# Mutating a nanobody against the OCT domain of Obg

The target is the OCT domain of the GTPase Obg from Moorella thermoacetica. Its binding site combines hydrophobic side chains from helices and strands with an acidic rim.

Target sequence: VTAPEEEKVTALAPEELTIEREGQVFIVKNPDVERRVAMTYLDNEEAVRRLQVYLKQKGVDDALRRAGAATGAIIRIGKFEFEYVE

Starting nanobody (VHH): EVQLVESGGGLVQPGGSLTLSCAASGSTFRFNTMAWYRQAPGKKRELVAGINPGGNTNYADSVKGRFTISRDNAKNSVYLQMNSLRAEDTAVYYCAVLNPLGSGSNHWGQGTLVTVSS

This is the structural model for those sequences.
């Protein structure tokens, strides 16, 4: 009876994209984003470009900007860290 | 903004060894994925080795077991140890920074020539 339950699945799906702070580091928390970064061959230029498109589509750039990240900020996604360039 | 300077190239005989170095400046090196690419005359640029910020490495099949990539975050440097060199390894080697965030982009250095010849 719960349409909300379908979304509850929300607990699964919304893949809540949140930005946490640890000192000067911005931490992107989202299981799908974290997995996608972990599975990308970052040493491959085309794969990195596709990852970049994916991250923008998932709203990571927007979320980081809203959280106050500016060029030079350190962004952690899972086990990986990157310099943010806006 | 990011500047990459490769060094260590030169002429070496088959079976020899060289160590390439890449010094990065201008931004936070330790938080970026670094890679070595190479381009031989008449061929397209190809990945040789990569190292992620977390320390995971990747190698082209043609160099596995012979080349080792490493990084020294304190010195903002990446190294490529090349052993058992062959004529087919002759190429200009490029250090690169790969960045998937924001308007970040890949940056390459100017390259260092490695020639393997008798």
């Amino acid at each position: 009876v719960t349409a909300p339950e379908e979304e509850k699945v929300t607990a699964l799906a919304p893949e809540e994209l949140t930005i946490e702070r640890e000192g000067q580091v911005f931490i992107v928390k989202n299981p799908d984003v974290e997995r996608r970064v972990a599975m990308t061959y970052l040493d491959n230029e085309e794969a990195v470009r596709r990852l970049q498109v994916y991250l923008k589509q998932k709203g990571v750039d927007d979320a980081l900007r809203r959280a106050g990240a500016a060029t030079g900020a350190i962004i952690r996604i899972g086990k990986f860290e990157f310099e943010y360039v806006e | 903004e990011v500047q990459l300077v490769e060094s260590g190239g030169g002429l070496v005989q088959p079976g020899g060894s060289l160590t390439l170095s890449c010094a990065a400046s201008g931004s936070t090196f330790r938080f970026n994925t670094m890679a070595w690419y190479r381009q031989a005359p008449g061929k397209k640029r190809e990945l040789v080795a990569g190292i992620n910020p977390g320390g995971n490495t990747n190698y082209a099949d043609s160099v596995k077991g012979r080349f080792t990539i490493s990084r020294d975050n304190a010195k903002n440097s990446v190294y490529l140890q090349m052993n058992s060199l062959r004529a087919e390894d002759t190429a200009v080697y490029y250090c690169a920074v790969l960045n998937p965030l924001g308007s970040g982009s890949n940056h390459w250095g100017q390259g260092t020539l490695v020639t393997v010849s008798s």

Residues are numbered sequentially along each chain, not by an antibody scheme. Every structure and outcome here reflects a computational prediction of the interface rather than an experiment.

At the start, the nanobody's CDR3 sets Pro100 and Leu101 against the target's Leu51, Ile75 and Phe82, while CDR2 and framework residues meet the target around Asp43. Each mutant is made from and compared with the baseline, the best design so far.

## T28R/P100Y

Thr28 in CDR1 rests on target Ile74, and Pro100 on target Leu51 and Phe82. Changing both is predicted to be damaging. The mutant cannot be placed reliably, so the cause is uncertain, though tyrosine may be too bulky for the space proline fills.

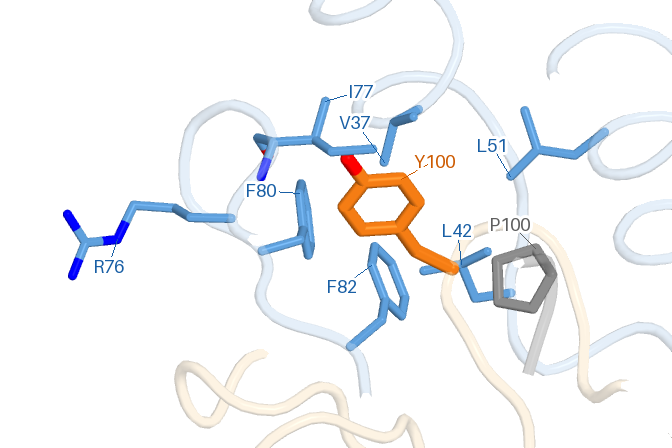
P100Y, overlaid on the earlier design's pose, with the old side chain gray, the new one orange and target residues including Leu51 and Phe82 blue. These views use one predicted model apiece and draw its polar contacts as dashes; the text counts only contacts that most of the models share.

## N56M

Asn56 in CDR2 has no consistent partner on the target. With methionine, predicted binding is essentially unchanged. The new side chain finds no partner either, and although a few contacts shift elsewhere, the position appears peripheral.

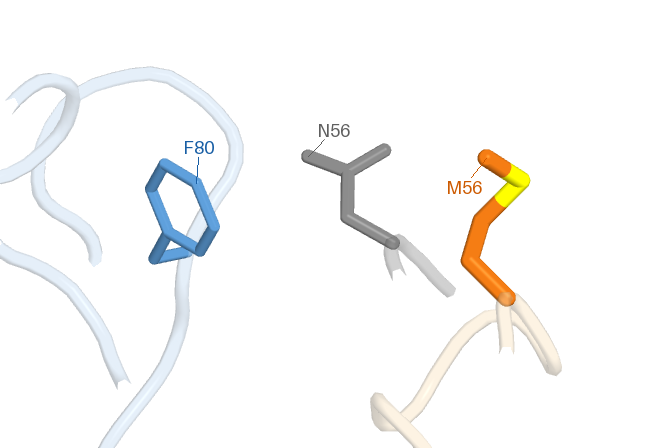
N56M, shown with target Phe80.

## N32Y/N58I

Asn32 in CDR1 grazes target Glu83, while Asn58 in CDR2 lies against target Asp43 and hydrogen-bonds to it. The pair is predicted to be tolerated. Its geometry is uncertain, but isoleucine cannot make that side-chain bond, which suggests the bond is dispensable.

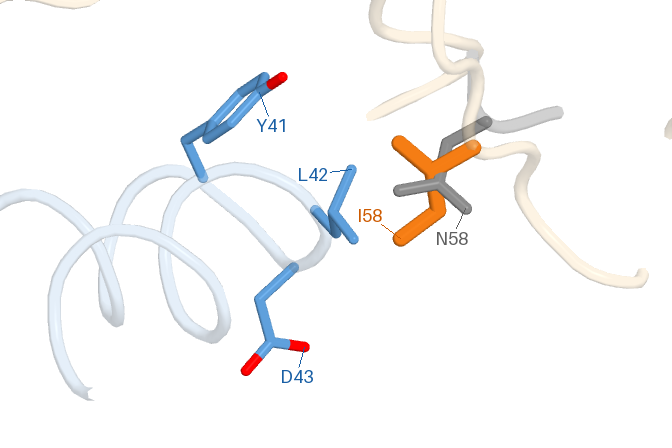
N58I beside target Tyr41, Leu42 and Asp43.

## L98N

Leu98 in CDR3 contacts target Asp43 and Val48. Swapping it for a polar residue of similar size leaves predicted binding about the same. No dependable model shows how the asparagine is accommodated.

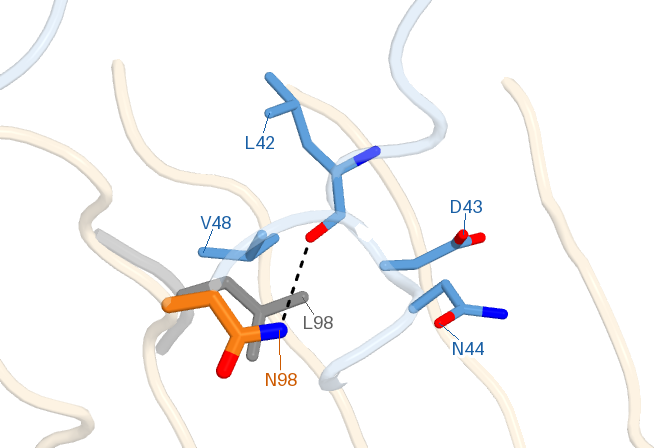
L98N with target Asp43, Asn44 and Val48.

## N52T

Asn52 in CDR2 only brushes target Leu42 and Phe80. Threonine is predicted to be tolerated. It settles against Phe80, plausibly through its methyl group, while framework Tyr37 loses a hydrogen bond to the backbone of target Glu45. The two effects may cancel.

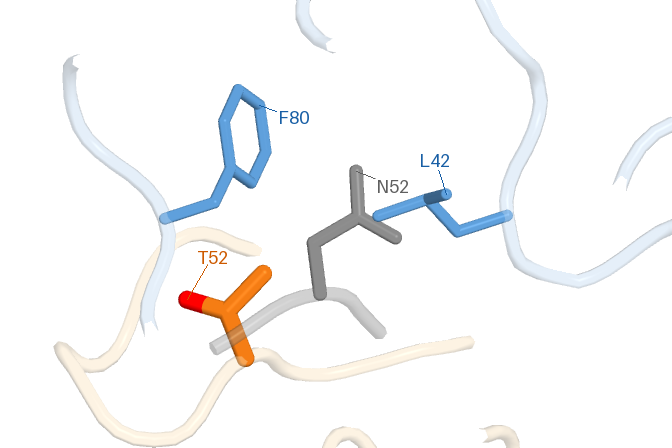
N52T near target Leu42 and Phe80.

## T28Q/N52G

This mutant replaces the threonine on target Ile74 and removes the lightly engaged Asn52 side chain. The predicted effect is neutral. Gln28 skims target Glu83, Gly52 makes no lasting contact, and some contacts with target Asp43 and Glu45 disappear. Asn52 seems to contribute little, and the starting design remains the baseline.

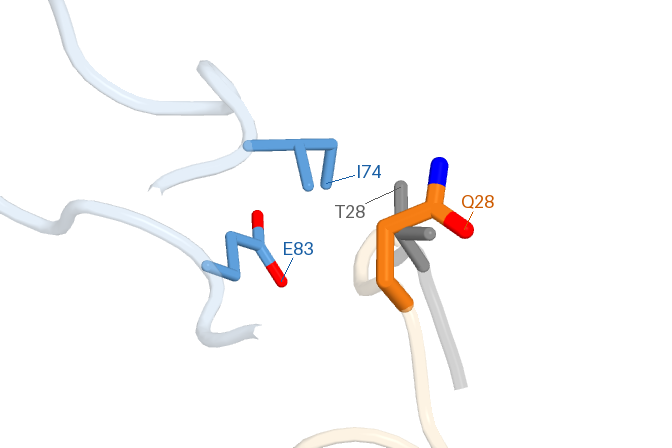
T28Q with target Ile74 and Glu83.

## S103R/G104D

In CDR3, Ser103 hydrogen-bonds to the main chain of target Val85 and Glu86, and the Gly104 backbone bonds to target Gln52. Introducing opposite charges here is predicted neither to stabilize nor to destabilize the complex appreciably. The pose is too uncertain to say whether those bonds survive.

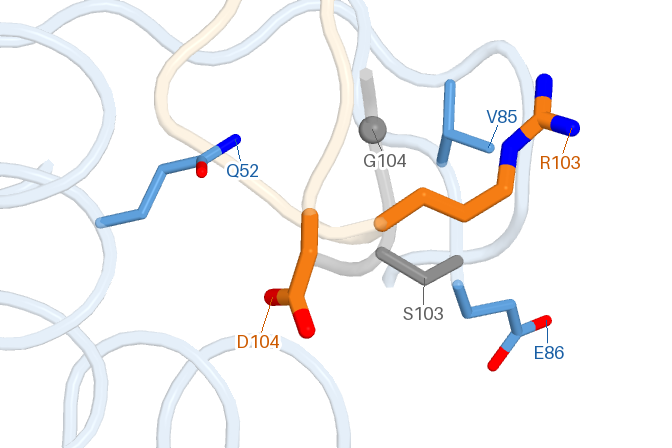
S103R/G104D with target Gln52, Val85 and Glu86.

## N52Y/N106D

Both asparagines make marginal contacts, Asn52 with target Leu42 and Phe80, and Asn106 in CDR3 with target Glu45 and Val48. Predicted binding is improved, and this mutant becomes the baseline.

Tyr52 hydrogen-bonds to the backbone of target Leu42, and Asp106 just reaches target Arg49. Binder Leu98 and Pro100 add contacts with target Glu45 and Leu55 respectively, while binder Phe31 leaves target Phe82. Tyrosine's reach and aspartate's attraction to arginine could both help, but this mutant does not separate them.

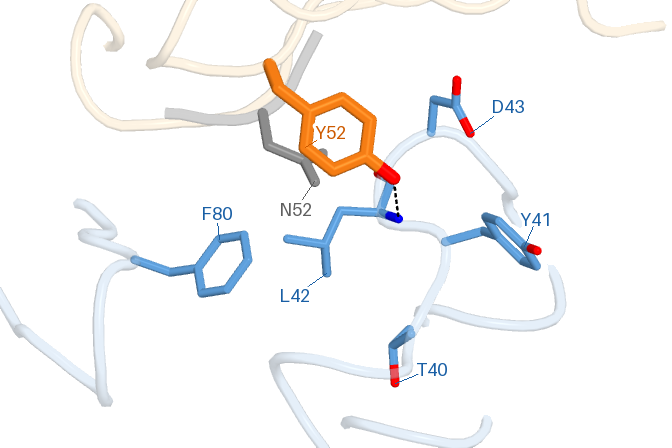
N52Y beside target Tyr41, Leu42, Asp43 and Phe80.

## Y52E/L98I

Tyr52 holds the backbone of target Leu42, and Leu98 lies on target Glu45 and Val48. These mutations are predicted to be severely damaging, and no trustworthy pose emerges. Glutamate may be repelled by target Asp43, although the β-branched isoleucine could share the blame.

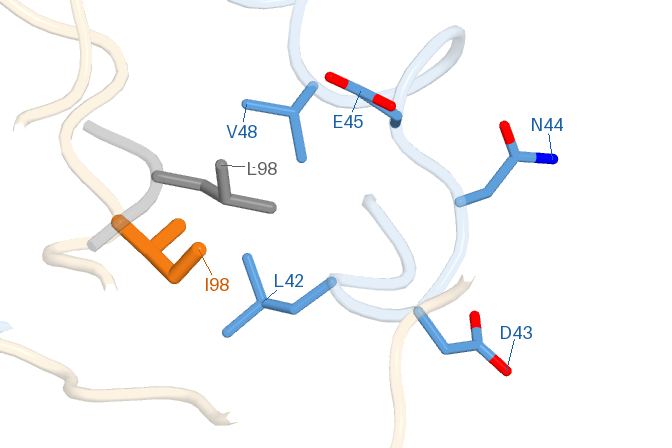
L98I with target Asp43, Glu45 and Val48.

## D106N

This reversion removes the charge from Asp106, at the edge of target Arg49, and keeps Tyr52. Predicted binding is reduced. The new contacts are unresolved, but the comparison indicates that aspartate contributes in its own right, probably through charge, since the two side chains are so alike in shape.

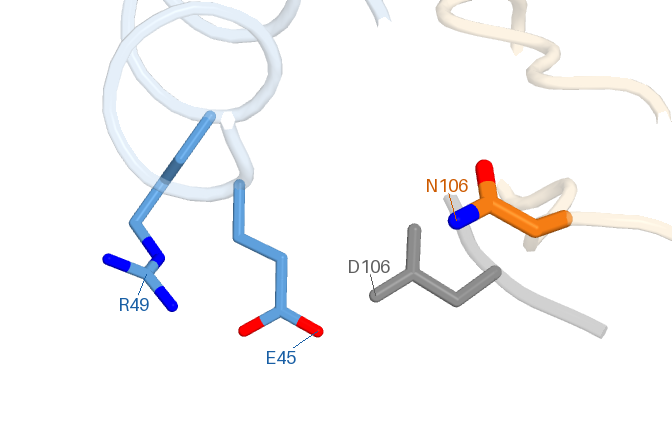
D106N with target Glu45 and Arg49.

## N99I

Asn99 in CDR3 hydrogen-bonds to the main chain of target Glu83. Isoleucine is predicted to destabilize the complex. There is no reliable structure to inspect, but a hydrocarbon side chain cannot supply that link to the target strand, which may explain the loss.

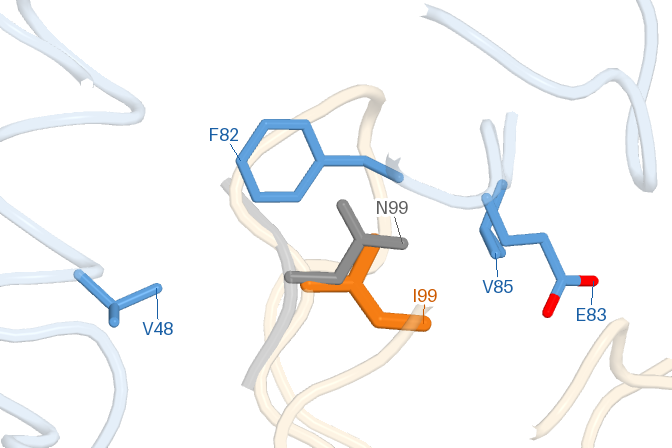
N99I near target Phe82, Glu83 and Val85.

## S105R

Ser105 in CDR3 makes no persistent contact with the target. Arginine is predicted to be advantageous and is carried forward. It has no steady partner either, although binder Tyr52 now leans on target Tyr41. A positive charge may suit the acidic target, but direct contacts do not explain the gain.

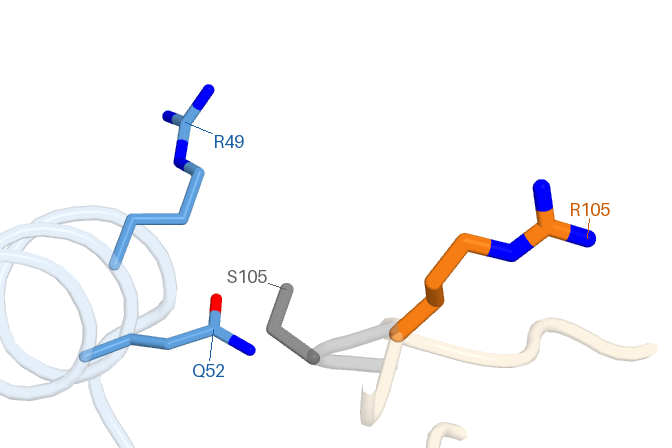
S105R with target Arg49 and Gln52.

## T33I/D106N

Thr33 in CDR1 sits against target Leu42 and Asp43, and Asp106 now lies near the like charge of target Glu45. Together the mutations reduce predicted binding. Ile33 keeps the same partners, and Asn106 brushes target Glu45 and Val48. Relieving the apparent repulsion brings no net benefit, and since D106N was unfavorable alone, Ile33 need not be at fault.

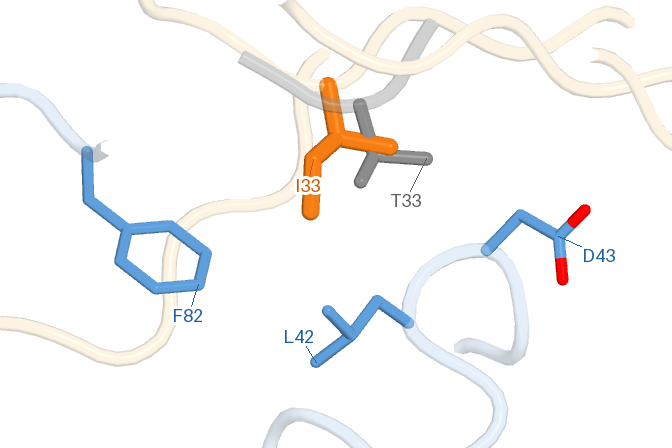
T33I with target Leu42, Asp43 and Phe82.

## T28S

In this baseline, Thr28 makes only glancing contact with target Glu83. Removing its methyl group is predicted to be damaging. Serine touches Glu83 just as lightly, so the contacts offer no explanation.

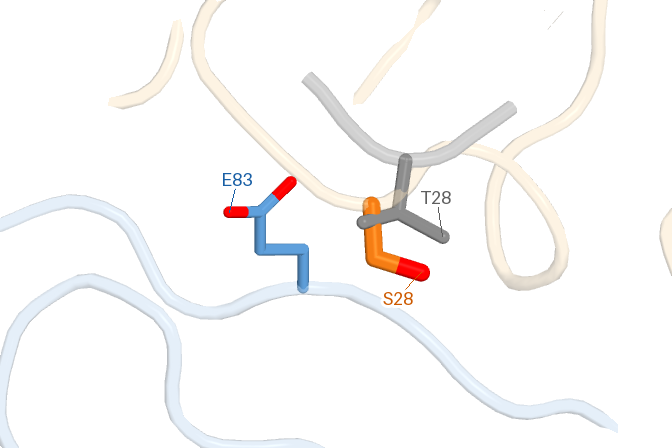
T28S beside target Glu83.

## T28I/Y52S

Thr28 grazes target Glu83, whereas Tyr52 rests on target Tyr41 and Asp43 and hydrogen-bonds to Asp43 and the Leu42 backbone. The double mutation is predicted to destabilize the complex greatly.

Ile28 remains marginal, and Ser52 keeps only the packing against Asp43. Binder Tyr37 also exchanges its bonds to the target backbone for one to the side chain of target Glu45. Losing tyrosine's reach seems the likelier cause, though it is not isolated here.

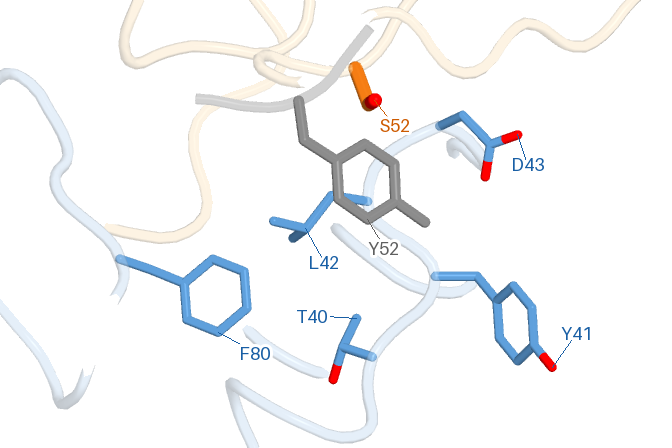
Y52S with target Tyr41, Leu42 and Asp43.

## Y52K

Here Tyr52 alone changes, at its seat on the target loop from Tyr41 to Asp43. Predicted binding is sharply reduced, and the mutant has no well-defined pose. Length and a charge complementary to Asp43 apparently cannot replace a rigid ring tipped with a hydroxyl.

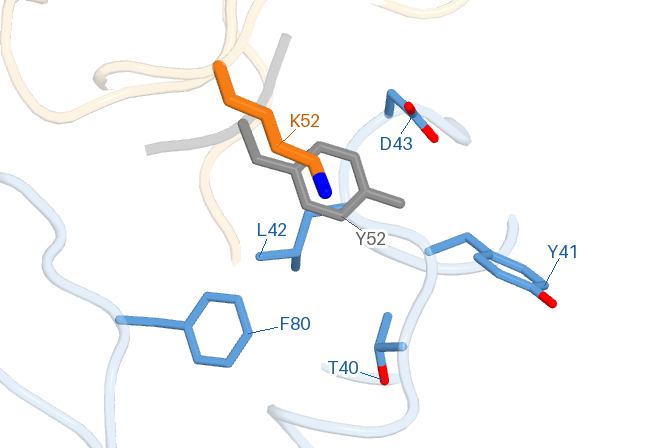
Y52K with target Tyr41, Leu42, Asp43 and Phe80.

## T33L/L101V

Thr33 contacts target Leu42 and Asp43, while Leu101 lies against target Ile75 and Phe82. This pair is predicted to stabilize the complex and joins the baseline.

Both new residues retain those partners, and Val101 adds target Tyr84. Binder Phe31 gains a main-chain hydrogen bond with target Glu81, and binder Arg105 meets target Val85. Meanwhile binder Tyr52 gives up its contact with target Tyr41 and its bond to Leu42. The shorter valine may let the nanobody seat better along the strands, but either mutation could be responsible.

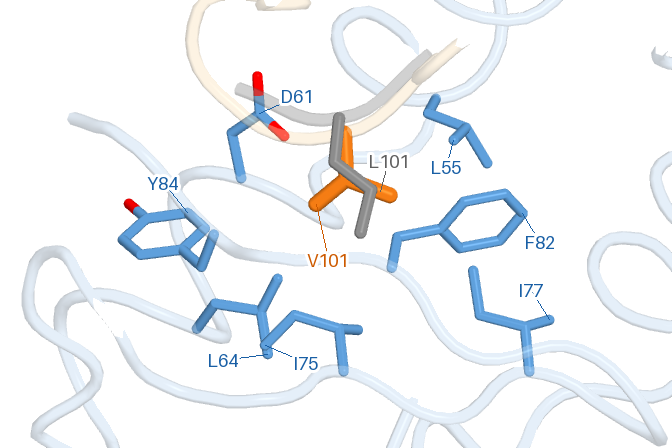
L101V among target Leu55, Ile75, Phe82 and Tyr84.

## P100M/G104N

Pro100 now nestles among target Val48, Leu51, Gln52, Leu55 and Phe82, and Gly104 lightly touches Gln52. Replacing both is predicted to be highly damaging. Met100 keeps those partners except Leu55, and Asn104 presses on Gln52. The nanobody shifts, losing hydrogen bonds to target Glu81 and Glu83. Proline and glycine both have unusual backbone preferences, so a change in loop shape is a plausible cause.

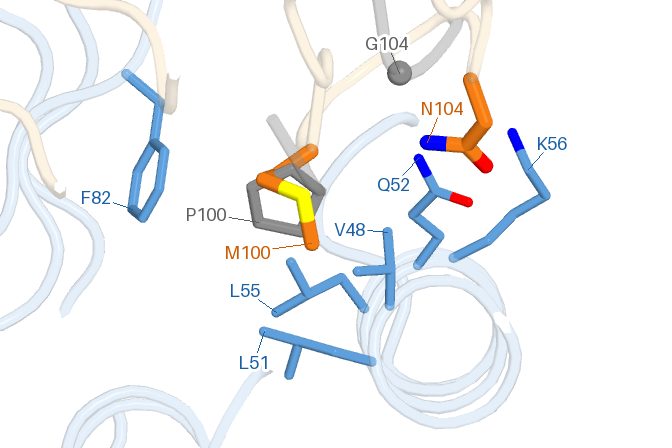
P100M/G104N with target Val48, Leu51, Gln52, Leu55 and Phe82.

## G104A

This mutation adds just a methyl group to Gly104, next to target Gln52. Predicted binding is greatly reduced. Ala104 makes a backbone hydrogen bond to Gln52 and contacts target Val85, but binder Arg105 loses Val85, and binder Ser103 trades bonds to Gln52 and Val85 for one to target Glu86.

A side chain here seems to disturb its neighbors. Because S103R/G104D was tolerated in the starting design, the preference for glycine may depend on the surrounding sequence.

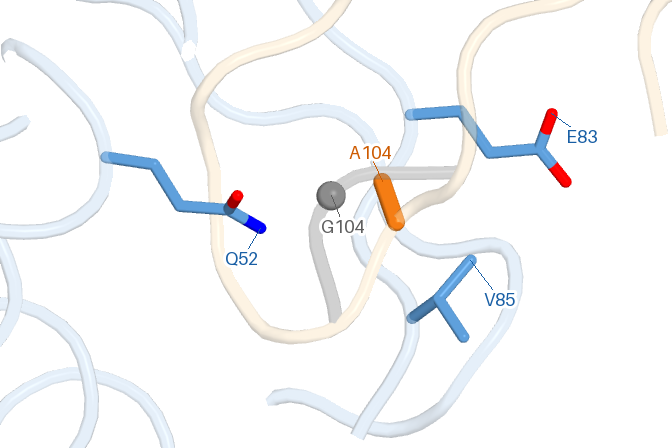
G104A with target Gln52, Glu83 and Val85.

## The final design and what the target favors

The best design carries T33L/N52Y/L101V/S105R/N106D. Its predicted binding is greatly improved over the start, and its interface is modelled with confidence.

Final sequence: EVQLVESGGGLVQPGGSLTLSCAASGSTFRFNLMAWYRQAPGKKRELVAGIYPGGNTNYADSVKGRFTISRDNAKNSVYLQMNSLRAEDTAVYYCAVLNPVGSGRDHWGQGTLVTVSS

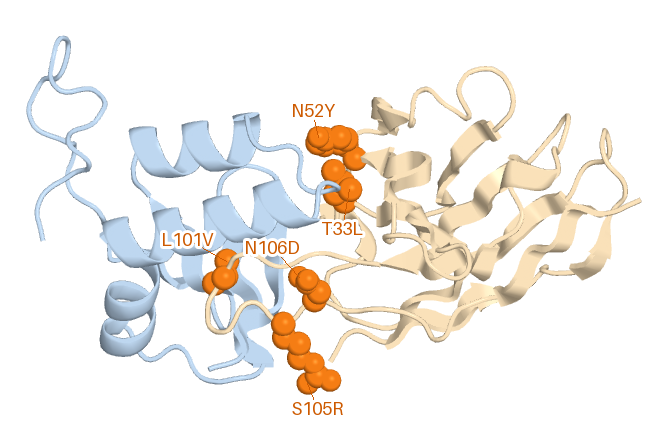
The final complex, with the target pale blue, the binder pale orange and side chains that differ from the start as orange spheres.

The predictions favor a CDR3 that presents compact nonpolar side chains: Pro100 between the target helix bearing Leu51 and the ring of Phe82, and Val101 against target Ile75, Phe82 and Tyr84. Hydrogen bonds surround this core, running from binder Asn99 to the target's Glu83 backbone, and from the main chain of binder Gly102 and Ser103 to target Gln52, Asp61 and Val85. Arginine at binder position 105 and aspartate at 106 are also favored, despite little direct contact.

Around the target's Asp43 loop and Phe80, the models prefer tyrosine at binder position 52, which ends up against Phe80. Leucine fits at 33, though its benefit is seen only together with Val101. Binder positions 32, 56, 58 and 98 look more permissive, at least in the starting design.

The predictions argue against replacing the binder's Tyr52 with small or charged residues, making Asn99 hydrophobic, neutralizing Asp106 or trimming Thr28 to serine. Larger residues at 100 are suspect, although tested only in pairs, and in the final loop position 104 is best left as glycine.